# Designing a minibinder against a DNA repair methyltransferase

The target is methylated-DNA--protein-cysteine methyltransferase from Collinsella, possibly a single domain of it. The site is one face of a helix and the loops around it, and the binder is a helical protein of 94 residues. Every structure and every effect on binding here comes from computational prediction, with nothing measured.

Target sequence: MITKSYRSPLGMITLAADARGLTGLWFEGQAHYGATLDGEGVPNGLGSASAVLDYTWAWLDTFFAGRAPAYTPPLHLIGTPFQLEVWGVLQGVPRGSTVTYSWVADEICRRRLAAGDERSTSPRAVGGAVGRNPVSIIVPCHRVVGANGALTGYAGGLDRKKWLLDVEKRFCNDAGARL

Starting binder: SSEAEADRQFAEIESRLLPGMRETFRHMVAAFREFARKHGQPFSVENSIKWIEGPEGKELAKILRKYLPTLDESAALQLLKGAAKILKEYLKSQ

The two are predicted to dock like this:
């Protein structure tokens, strides 16, 4: 697994990738910083980890310039099965939109039922997984809010959460908001 | 022809990429082909690397931005840098 530092308007960001994709994107000082750094990664023979970091760098440059990136860097999300379910739902929340923790819990239940799984989940369990998102910004945990739009929490801090939401509302082109 | 060989090589490289990199890679290959045609130069993996790493990279970035218009020049050059790493690793494996 390799890392690269990116200087952003929100402070320093550490990127991490392996041969399967981006494994981490963390703000300096955030909760759960570096949780996936002890993985080895699997080489695919084409310098993939370094190229993933270059793709991610270009994505961040586009995003912080106020434009909607037209692609998503390959992700290698490492977590529990439940965490992967939650982060998978988050990836569908468009830029400029927010959802509630309850909405995410309901969406997981709908997907489970469609697959023949009747197990339920709760907004509190969802909140735990949202807070452990290893790939900030690109997996958009900042778009999950409490009732009436309350920001409630963010691993990178509420100032960063508010900043991200405000910038995404102001994007002149909403092409990337449909993620 | 040598263009047919380049087409086969780029298709093989694309098939070995992570799924999330393939569409962007296709746009970059389109930019390499356009550059080759405009300048009367061979369309090839080797030349694409040379252009990315040389002064031609700025023009390649301009061409790539036609396909990915949200990129600025710096972001386009960074994507091309990633492509050059992929292309070099492919050639080493041949």
């Amino acid at each position: 697994m390799i890392t690269k530092s990116y200087r952003s308007p929100l402070g320093m960001i550490t990127l991490a990738a392996d041969a399967r994709g981006l494994t981490g994107l963390w703000f300096e000082g955030q909760a759960h910083y570096g949780a996936t750094l002890d993985g080895e990664g699997v080489p695919n023979g084409l310098g993939s980890a370094s190229a993933v970091l270059d793709y991610t760098w270009a994505w961040l440059d586009t995003f912080f310039a106020g434009r909607a990136p037209a692609y998503t860097p390959p992700l290698h999300l490492i977590g529990t099965p439940f965490q992967l379910e939650v982060w998978g739902v988050l990836q569908g929340v468009p830029r400029g939109s927010t959802v509630t923790y309850s909405w995410v819990a309901d969406e997981i239940c709908r997907r489970r039922l469609a697959a023949g799984d009747e197990r339920s989940t709760s907004p509190r369990a969802v909140g735990g997984a949202v807070g452990r998102n290893p790939v900030s910004i690109i997996v958009p945990c900042h778009r999950v809010v409490g009732a009436n739009g309350a920001l409630t929490g963010y691993a990178g801090g509420l100032d960063r959460k508010k900043w991200l939401l405000d910038v995404e509302k102001r994007f002149c082109n909403d092409a990337g908001a449909r993620l | 022809s040598s263009e047919a060989e380049a087409d086969r090589q780029f298709a093989e490289i694309e098939s070995r990429l992570l799924p999330g990199m393939r569409e962007t890679f296709r746009h970059m290959v389109a930019a390499f082909r356009e550059f080759a045609r405009k300048h009367g130069q061979p369309f090839s993996v080797e030349n694409s690397i040379k252009w990315i790493e040389g002064p031609e990279g700025k023009e390649l970035a301009k061409i790539l931005r036609k396909y990915l218009p949200t990129l600025d020049e710096s972001a386009a050059l960074q994507l091309l840098k990633g492509a050059a790493k992929i292309l070099k690793e492919y050639l080493k494996s041949q």

The starting design lays helices 2 and 5 against the target helix carrying A51, D54, Y55 and A58, and also reaches the target's L46, R67 and P74. Each variant is compared with the parent, the best design so far.

## 1. E89I

Problem: What happens when E89I puts a branched hydrocarbon late in binder helix 5?

Solution: The variant is predicted to bind far more weakly. Glutamate rested on target L46, whereas isoleucine meets the distant L179, and binder Q78 and L79 leave target A58. This suggests a shifted pose, though its cause is unclear.

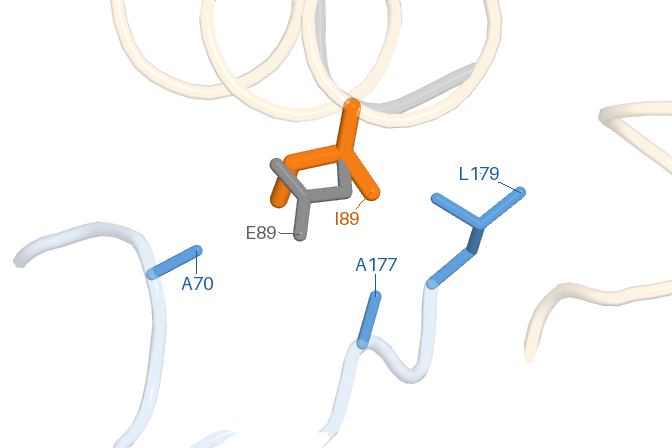
E89I near target A70, A177 and L179, with the old binder overlaid on the new pose, the old side chain gray, the new one orange and target residues blue. Throughout, dashed lines are the polar contacts of just the one model drawn; the text goes by what most predictions agree on, which may be fewer bonds.

## 2. Q78R

Problem: How does a positive charge fare in helix 5, with Q78R?

Solution: This is a much better predicted binder and becomes the parent. Arginine keeps glutamine's packing on target D54, W57 and A58, and replaces the hydrogen bond to D54 with a salt bridge. That pairing apparently outweighs repulsion from nearby target K4.

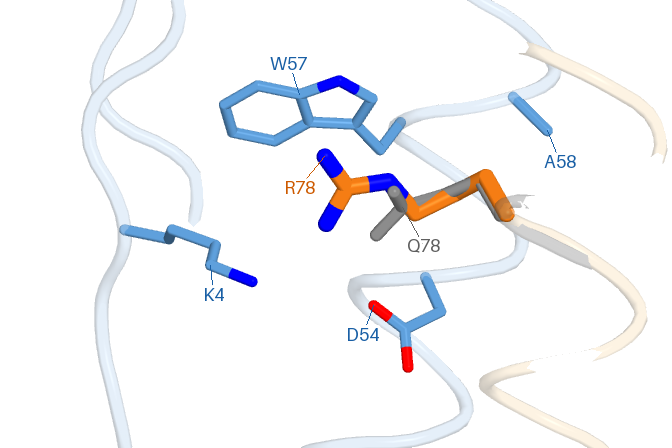
Q78R with target K4, D54, W57 and A58.

## 3. M28F+E46R+D72N

Problem: What does M28F+E46R+D72N do, changing helix 2, helix 3 and a loop?

Solution: Predicted binding is about the same, so the parent stays. Binder F28 lies on target Y55 as methionine did, and binder position 46 still has no steady contact. D72N gives up a salt bridge to target R67, while the backbone of binder G82 gains a hydrogen bond to target D54. These effects may be small or may cancel.

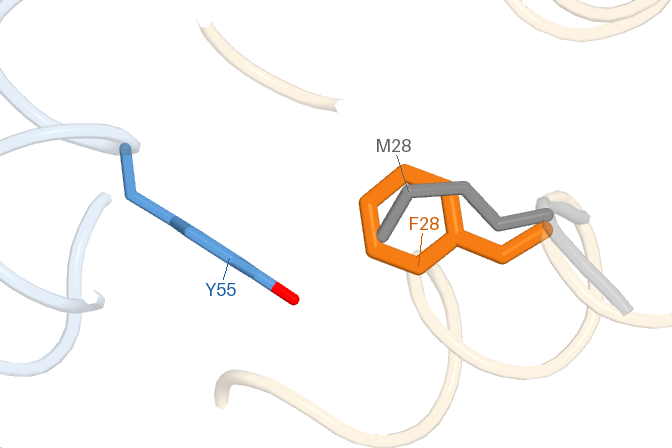
M28F beside target Y55.

## 4. M21V+M28V+A75M

Problem: What follows from M21V+M28V+A75M, which shortens side chains in helix 2 and lengthens one in helix 5?

Solution: The combination is expected to hurt badly, and no reliable pose emerges. In the parent, M21 covers target G47, A51, Y55 and P74, M28 meets Y55, and A75 sits against A58. Lost reach or crowding could be responsible.

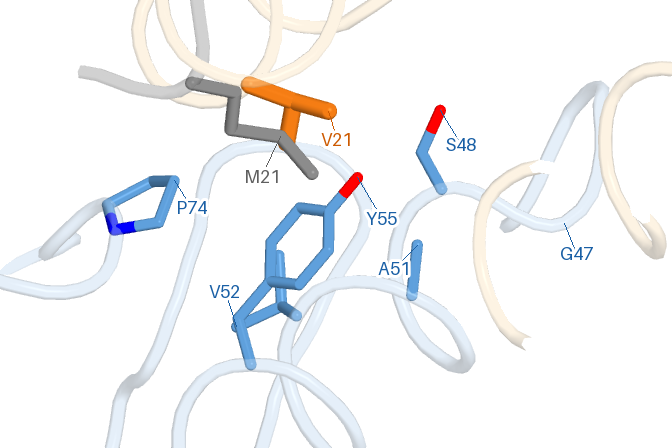
M21V with target G47, A51, V52, Y55 and P74.

## 5. R16D+L79A+I86A

Problem: How does R16D+L79A+I86A fare, reversing a charge in helix 1 and trimming helix 5?

Solution: It is a far poorer predicted binder, with no dependable placement. Binder R16 had packed on target L46, L79 on Y55, A58 and Y71, and I86 on A51. Stripping hydrophobic surface is a plausible cause, but the mutations cannot be separated.

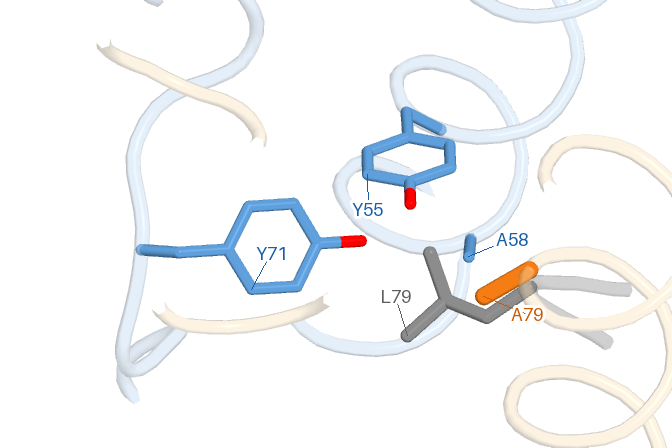
L79A with target Y55, A58 and Y71.

## 6. M28Y

Problem: What does an aromatic ring with a hydroxyl bring to helix 2, in M28Y?

Solution: The variant is predicted to bind more weakly. Tyrosine retains methionine's packing on target Y55 and adds a hydrogen bond to it, so the contacts do not explain the decline. An extra hydrogen bond is no guarantee of improvement.

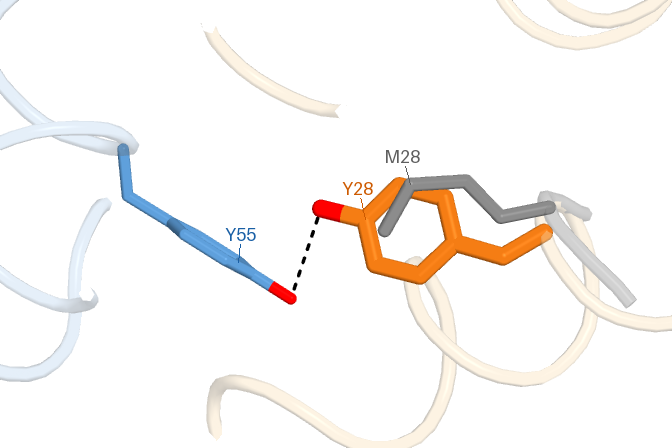
M28Y beside target Y55.

## 7. M28A

Problem: What if M28A cuts the same side chain to a methyl group?

Solution: Predicted binding hardly changes, and the parent is kept. Alanine no longer reaches target Y55, and binder L79 leaves target A58. Meanwhile binder T24 picks up target Y71, and the G82 backbone bonds to target D54. Packing from position 28 appears dispensable.

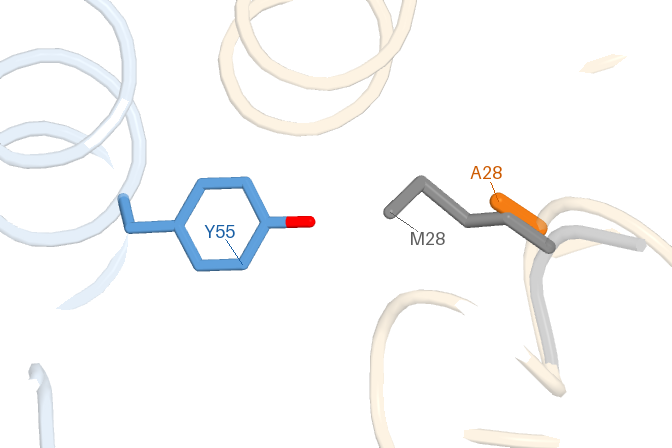
M28A with target Y55.

## 8. L17A+R78S+I86Y

Problem: What comes of L17A+R78S+I86Y, in the loop after helix 1 and in helix 5?

Solution: Much weaker binding is predicted. Binder S78 keeps only target A58, losing W57 and the D54 salt bridge, while Y86 stays on target A51. Binder positions 13, 16, 17 and 89 all part from target L46. Given variant 2, losing arginine probably contributes.

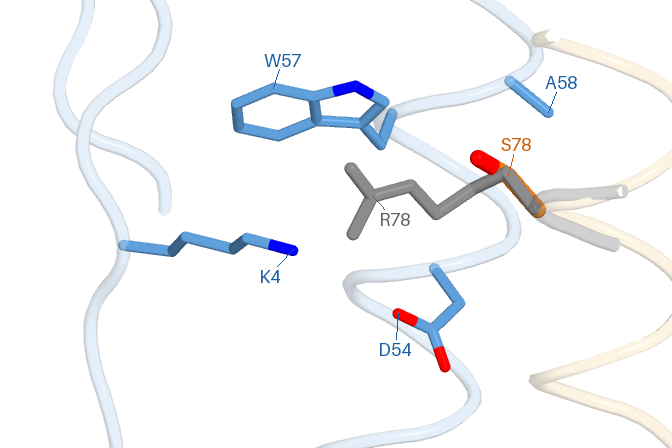
R78S with target K4, D54, W57 and A58.

## 9. A75L

Problem: What is the effect of a larger hydrophobic residue early in helix 5, A75L?

Solution: This mutation alone is expected to hurt severely, leaving the pose uncertain. Alanine fits against target A58, where there is probably no room for leucine. Similar crowding by A75M could account for variant 4.

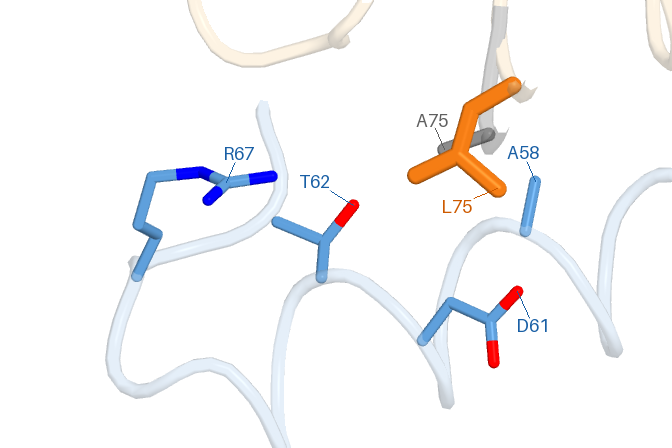
A75L with target A58, D61, T62 and R67.

## 10. I13L+K85R+E89M

Problem: How does I13L+K85R+E89M compare, with changes in helices 1 and 5?

Solution: It is a poorer predicted binder. Binder R85 preserves the salt bridge to target D54 but lacks lysine's hydrogen bond to S50. Binder M89 stays on target L46, while positions 13, 16, 17 and 90 lose it. Either loss might matter.

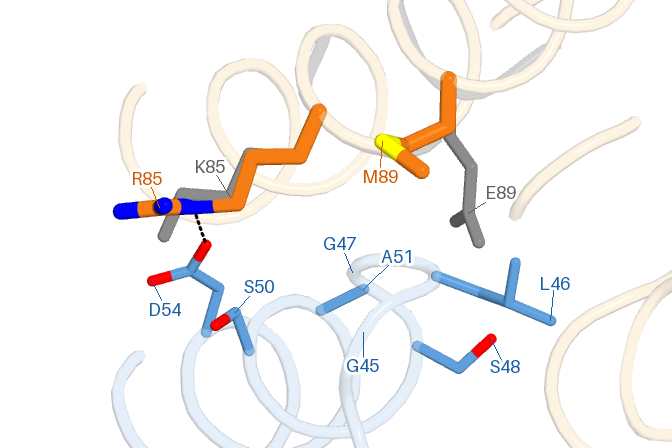
K85R and E89M near target L46, S50, A51 and D54.

## 11. L18W+M28W+G82E

Problem: What happens with L18W+M28W+G82E, adding tryptophans before and within helix 2 and an acid in helix 5?

Solution: The variant is predicted to bind far more weakly and has no trustworthy pose. Binder L18 had rested on target R20 and P74, and M28 on Y55. Binder G82 grazed target A51 and D54, so glutamate there might crowd the helix and repel D54, though it is not tested alone.

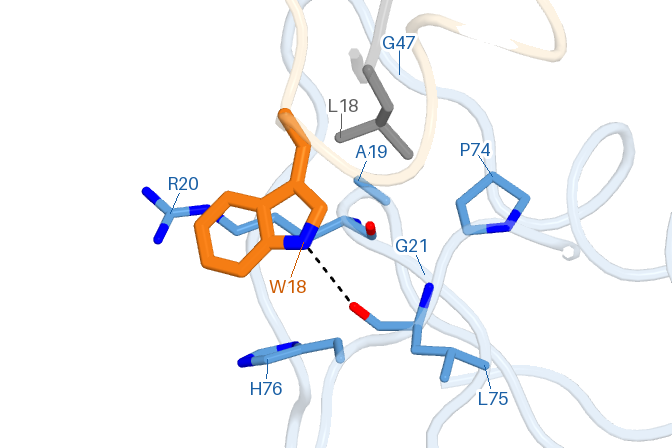
L18W near target A19, R20, G21 and P74.

## 12. L17M+L71W+L79I

Problem: What results when L17M+L71W+L79I replaces leucines in two loops and helix 5?

Solution: Together they are expected to hurt greatly. Binder W71 moves onto target A58 and Y71, which binder position 79 gives up, keeping only Y55. Binder M17 loses target L46 as I86 gains it. Tryptophan may be a poor substitute for the packing of L79.

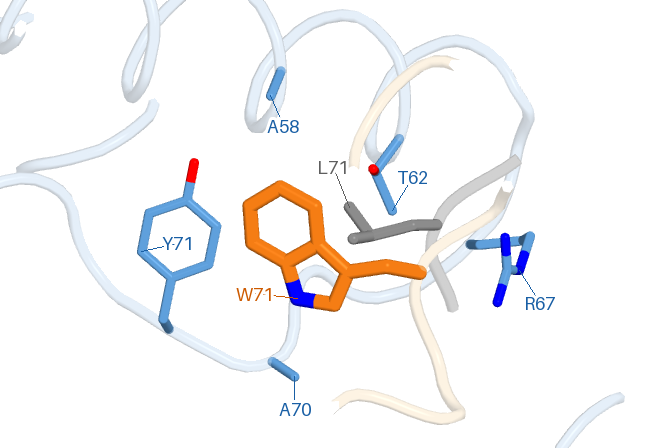
L71W with target A58, T62, R67, A70 and Y71.

## 13. I13L+G82P+E89R

Problem: How does I13L+G82P+E89R fare, with a proline inside helix 5?

Solution: Predicted binding stays roughly level, and the parent remains. Binder P82 packs on target A51, D54 and Y55, more fully than glycine, and binder M21 gains target V52. However, binder positions 13, 17 and 89 loosen from target L46, and K85 loses its hydrogen bond to target S50. Gains may offset losses, and a glutamate at binder position 89 appears not to be essential.

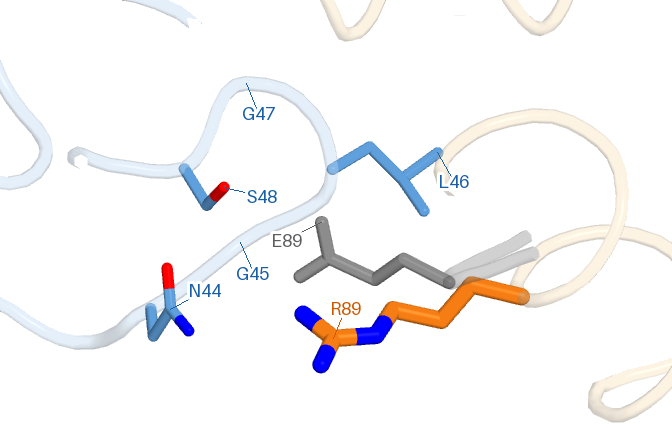
E89R near target N44, G45, L46 and S48.

## 14. K81L

Problem: What does removing a positive charge from helix 5 do, in K81L?

Solution: The variant is predicted to bind more weakly. Lysine sat near the like charge of target K4, while leucine only brushes target D54. Binder K85 stops packing on target S50, and the M21 backbone gains a hydrogen bond to target Y55. These shifts offer no clear explanation.

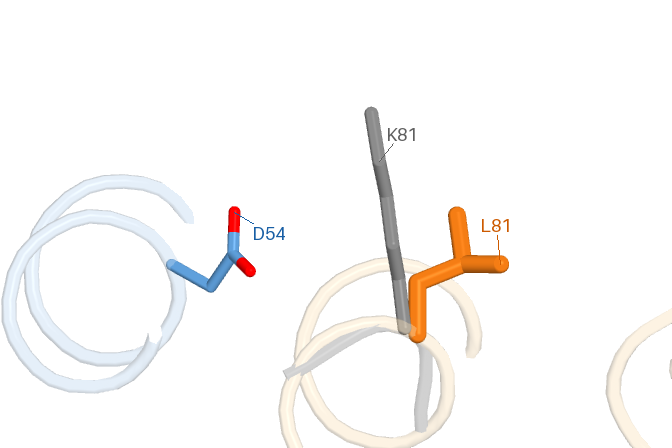
K81L beside target D54.

## 15. L71Q+R78Q+K81R

Problem: What is the effect of L71Q+R78Q+K81R, in helix 5 and the loop before it?

Solution: This is a much poorer predicted binder. Binder Q71 forms hydrogen bonds to target T62 and the A70 backbone, and R81 has no lasting contact. Binder Q78 trades the salt bridge with target D54 for a hydrogen bond. That reverses the gain of variant 2 and probably explains much of the drop.

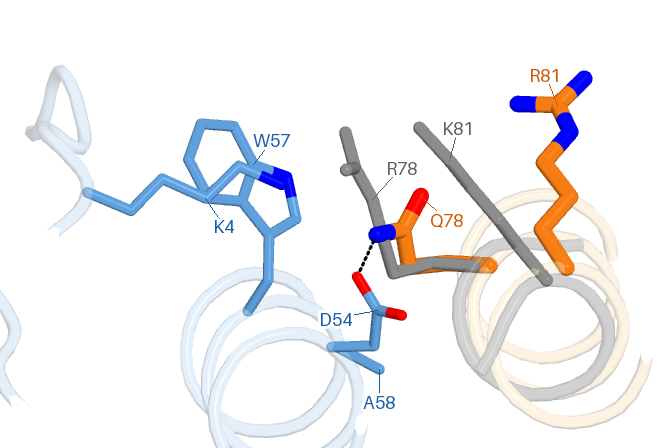
R78Q and K81R with target K4, D54, W57 and A58.

## 16. G20A+T70E+G82A

Problem: What does G20A+T70E+G82A do, replacing glycines in helices 2 and 5 and a loop threonine?

Solution: The variant is predicted to bind more tightly and becomes the parent. Binder A20 gains target P74, and A82 settles on target A51, D54 and Y55. Binder E70 keeps the backbone hydrogen bond to target R67, adds one to the A70 backbone, and packs on T62, R67, P69 and A70. Binder M21 also gains target V52 and a backbone hydrogen bond to Y55. Alanine may fill gaps and steady the helices, but the credit belongs to the set.

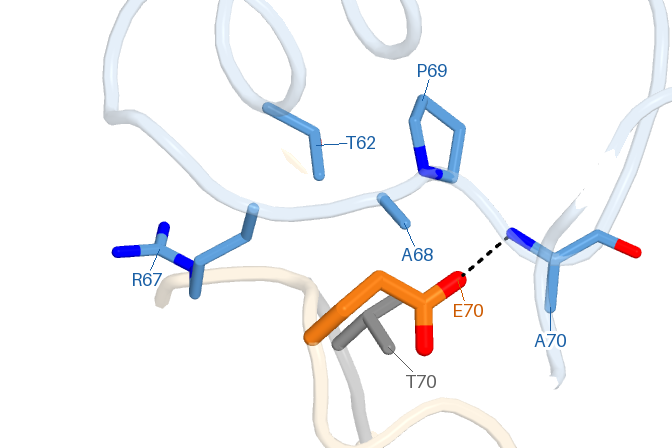
T70E with target T62, R67, A68, P69 and A70.

## 17. M21I

Problem: How does a branched side chain compare in helix 2, with M21I?

Solution: The swap is expected to hurt. Isoleucine retains target Y55 and P74 but loses A51, V52 and the backbone hydrogen bond to Y55. Binder T24 also leaves target Y71, and A82 leaves Y55. Methionine's length and flexibility seem to suit this hydrophobic patch.

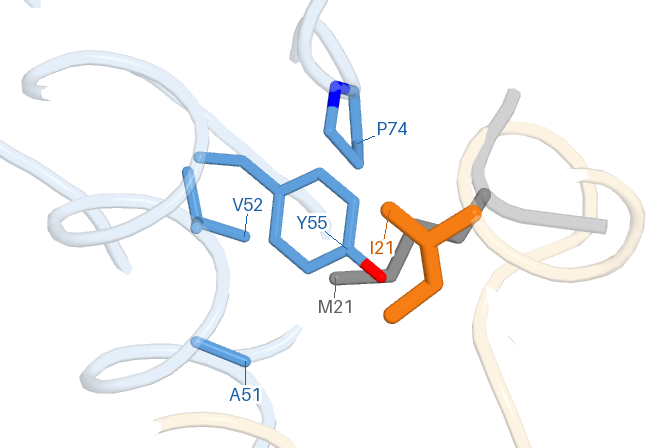
M21I with target A51, V52, Y55 and P74.

## 18. L18W

Problem: What does L18W do alone, in the loop before helix 2?

Solution: Predicted binding is essentially unchanged, so the parent stands. Tryptophan keeps target R20 and P74, adds G47, V52 and Y55, and hydrogen bonds to the A19 and R20 backbone. Yet binder A20 loses target P74, and M21 loses target A51 and V52 while gaining Y71. The ring seems to take over its neighbors' roles. Variant 11 therefore probably suffered from its other mutations, although its parent differed.

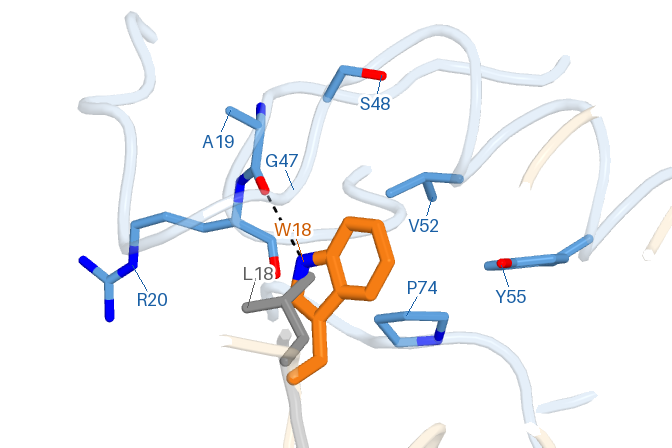
L18W with target A19, R20, G47, V52, Y55 and P74.

## What this target wants

The best design is variant 16, which carries G20A+T70E+Q78R+G82A. It is predicted to bind far more tightly than the start, with a confidently modelled interface.

Final binder: SSEAEADRQFAEIESRLLPAMRETFRHMVAAFREFARKHGQPFSVENSIKWIEGPEGKELAKILRKYLPELDESAALRLLKAAAKILKEYLKSQ

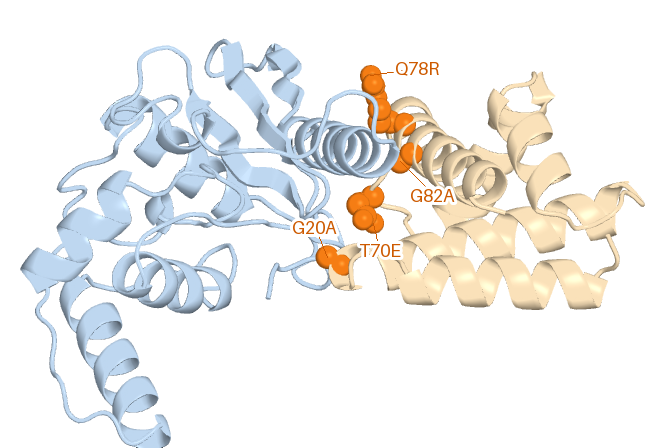
The final complex, with the target pale blue, the binder pale orange and side chains changed from the start as orange spheres.

The predictions favor positive charge facing target D54. Arginine at binder position 78 gives the clearest gain, while binder K85 pairs with the same aspartate and hydrogen bonds to target S50.

Around target A51, V52, Y55, A58 and P74, they favor closely fitted hydrophobic side chains: a flexible methionine at binder position 21 and a small alanine at 75. Binder L79 and I86 complete this surface, though neither is tested alone. Binder A20, A82 and E70 are favored as a group, with the glutamate lying along the target's R67 to A70 loop.

The predictions argue against bulk at binder position 75, isoleucine at 21 or 89, tyrosine at 28, leucine at 81, and giving up R78. Extra contacts are not expected to help when they merely displace existing ones.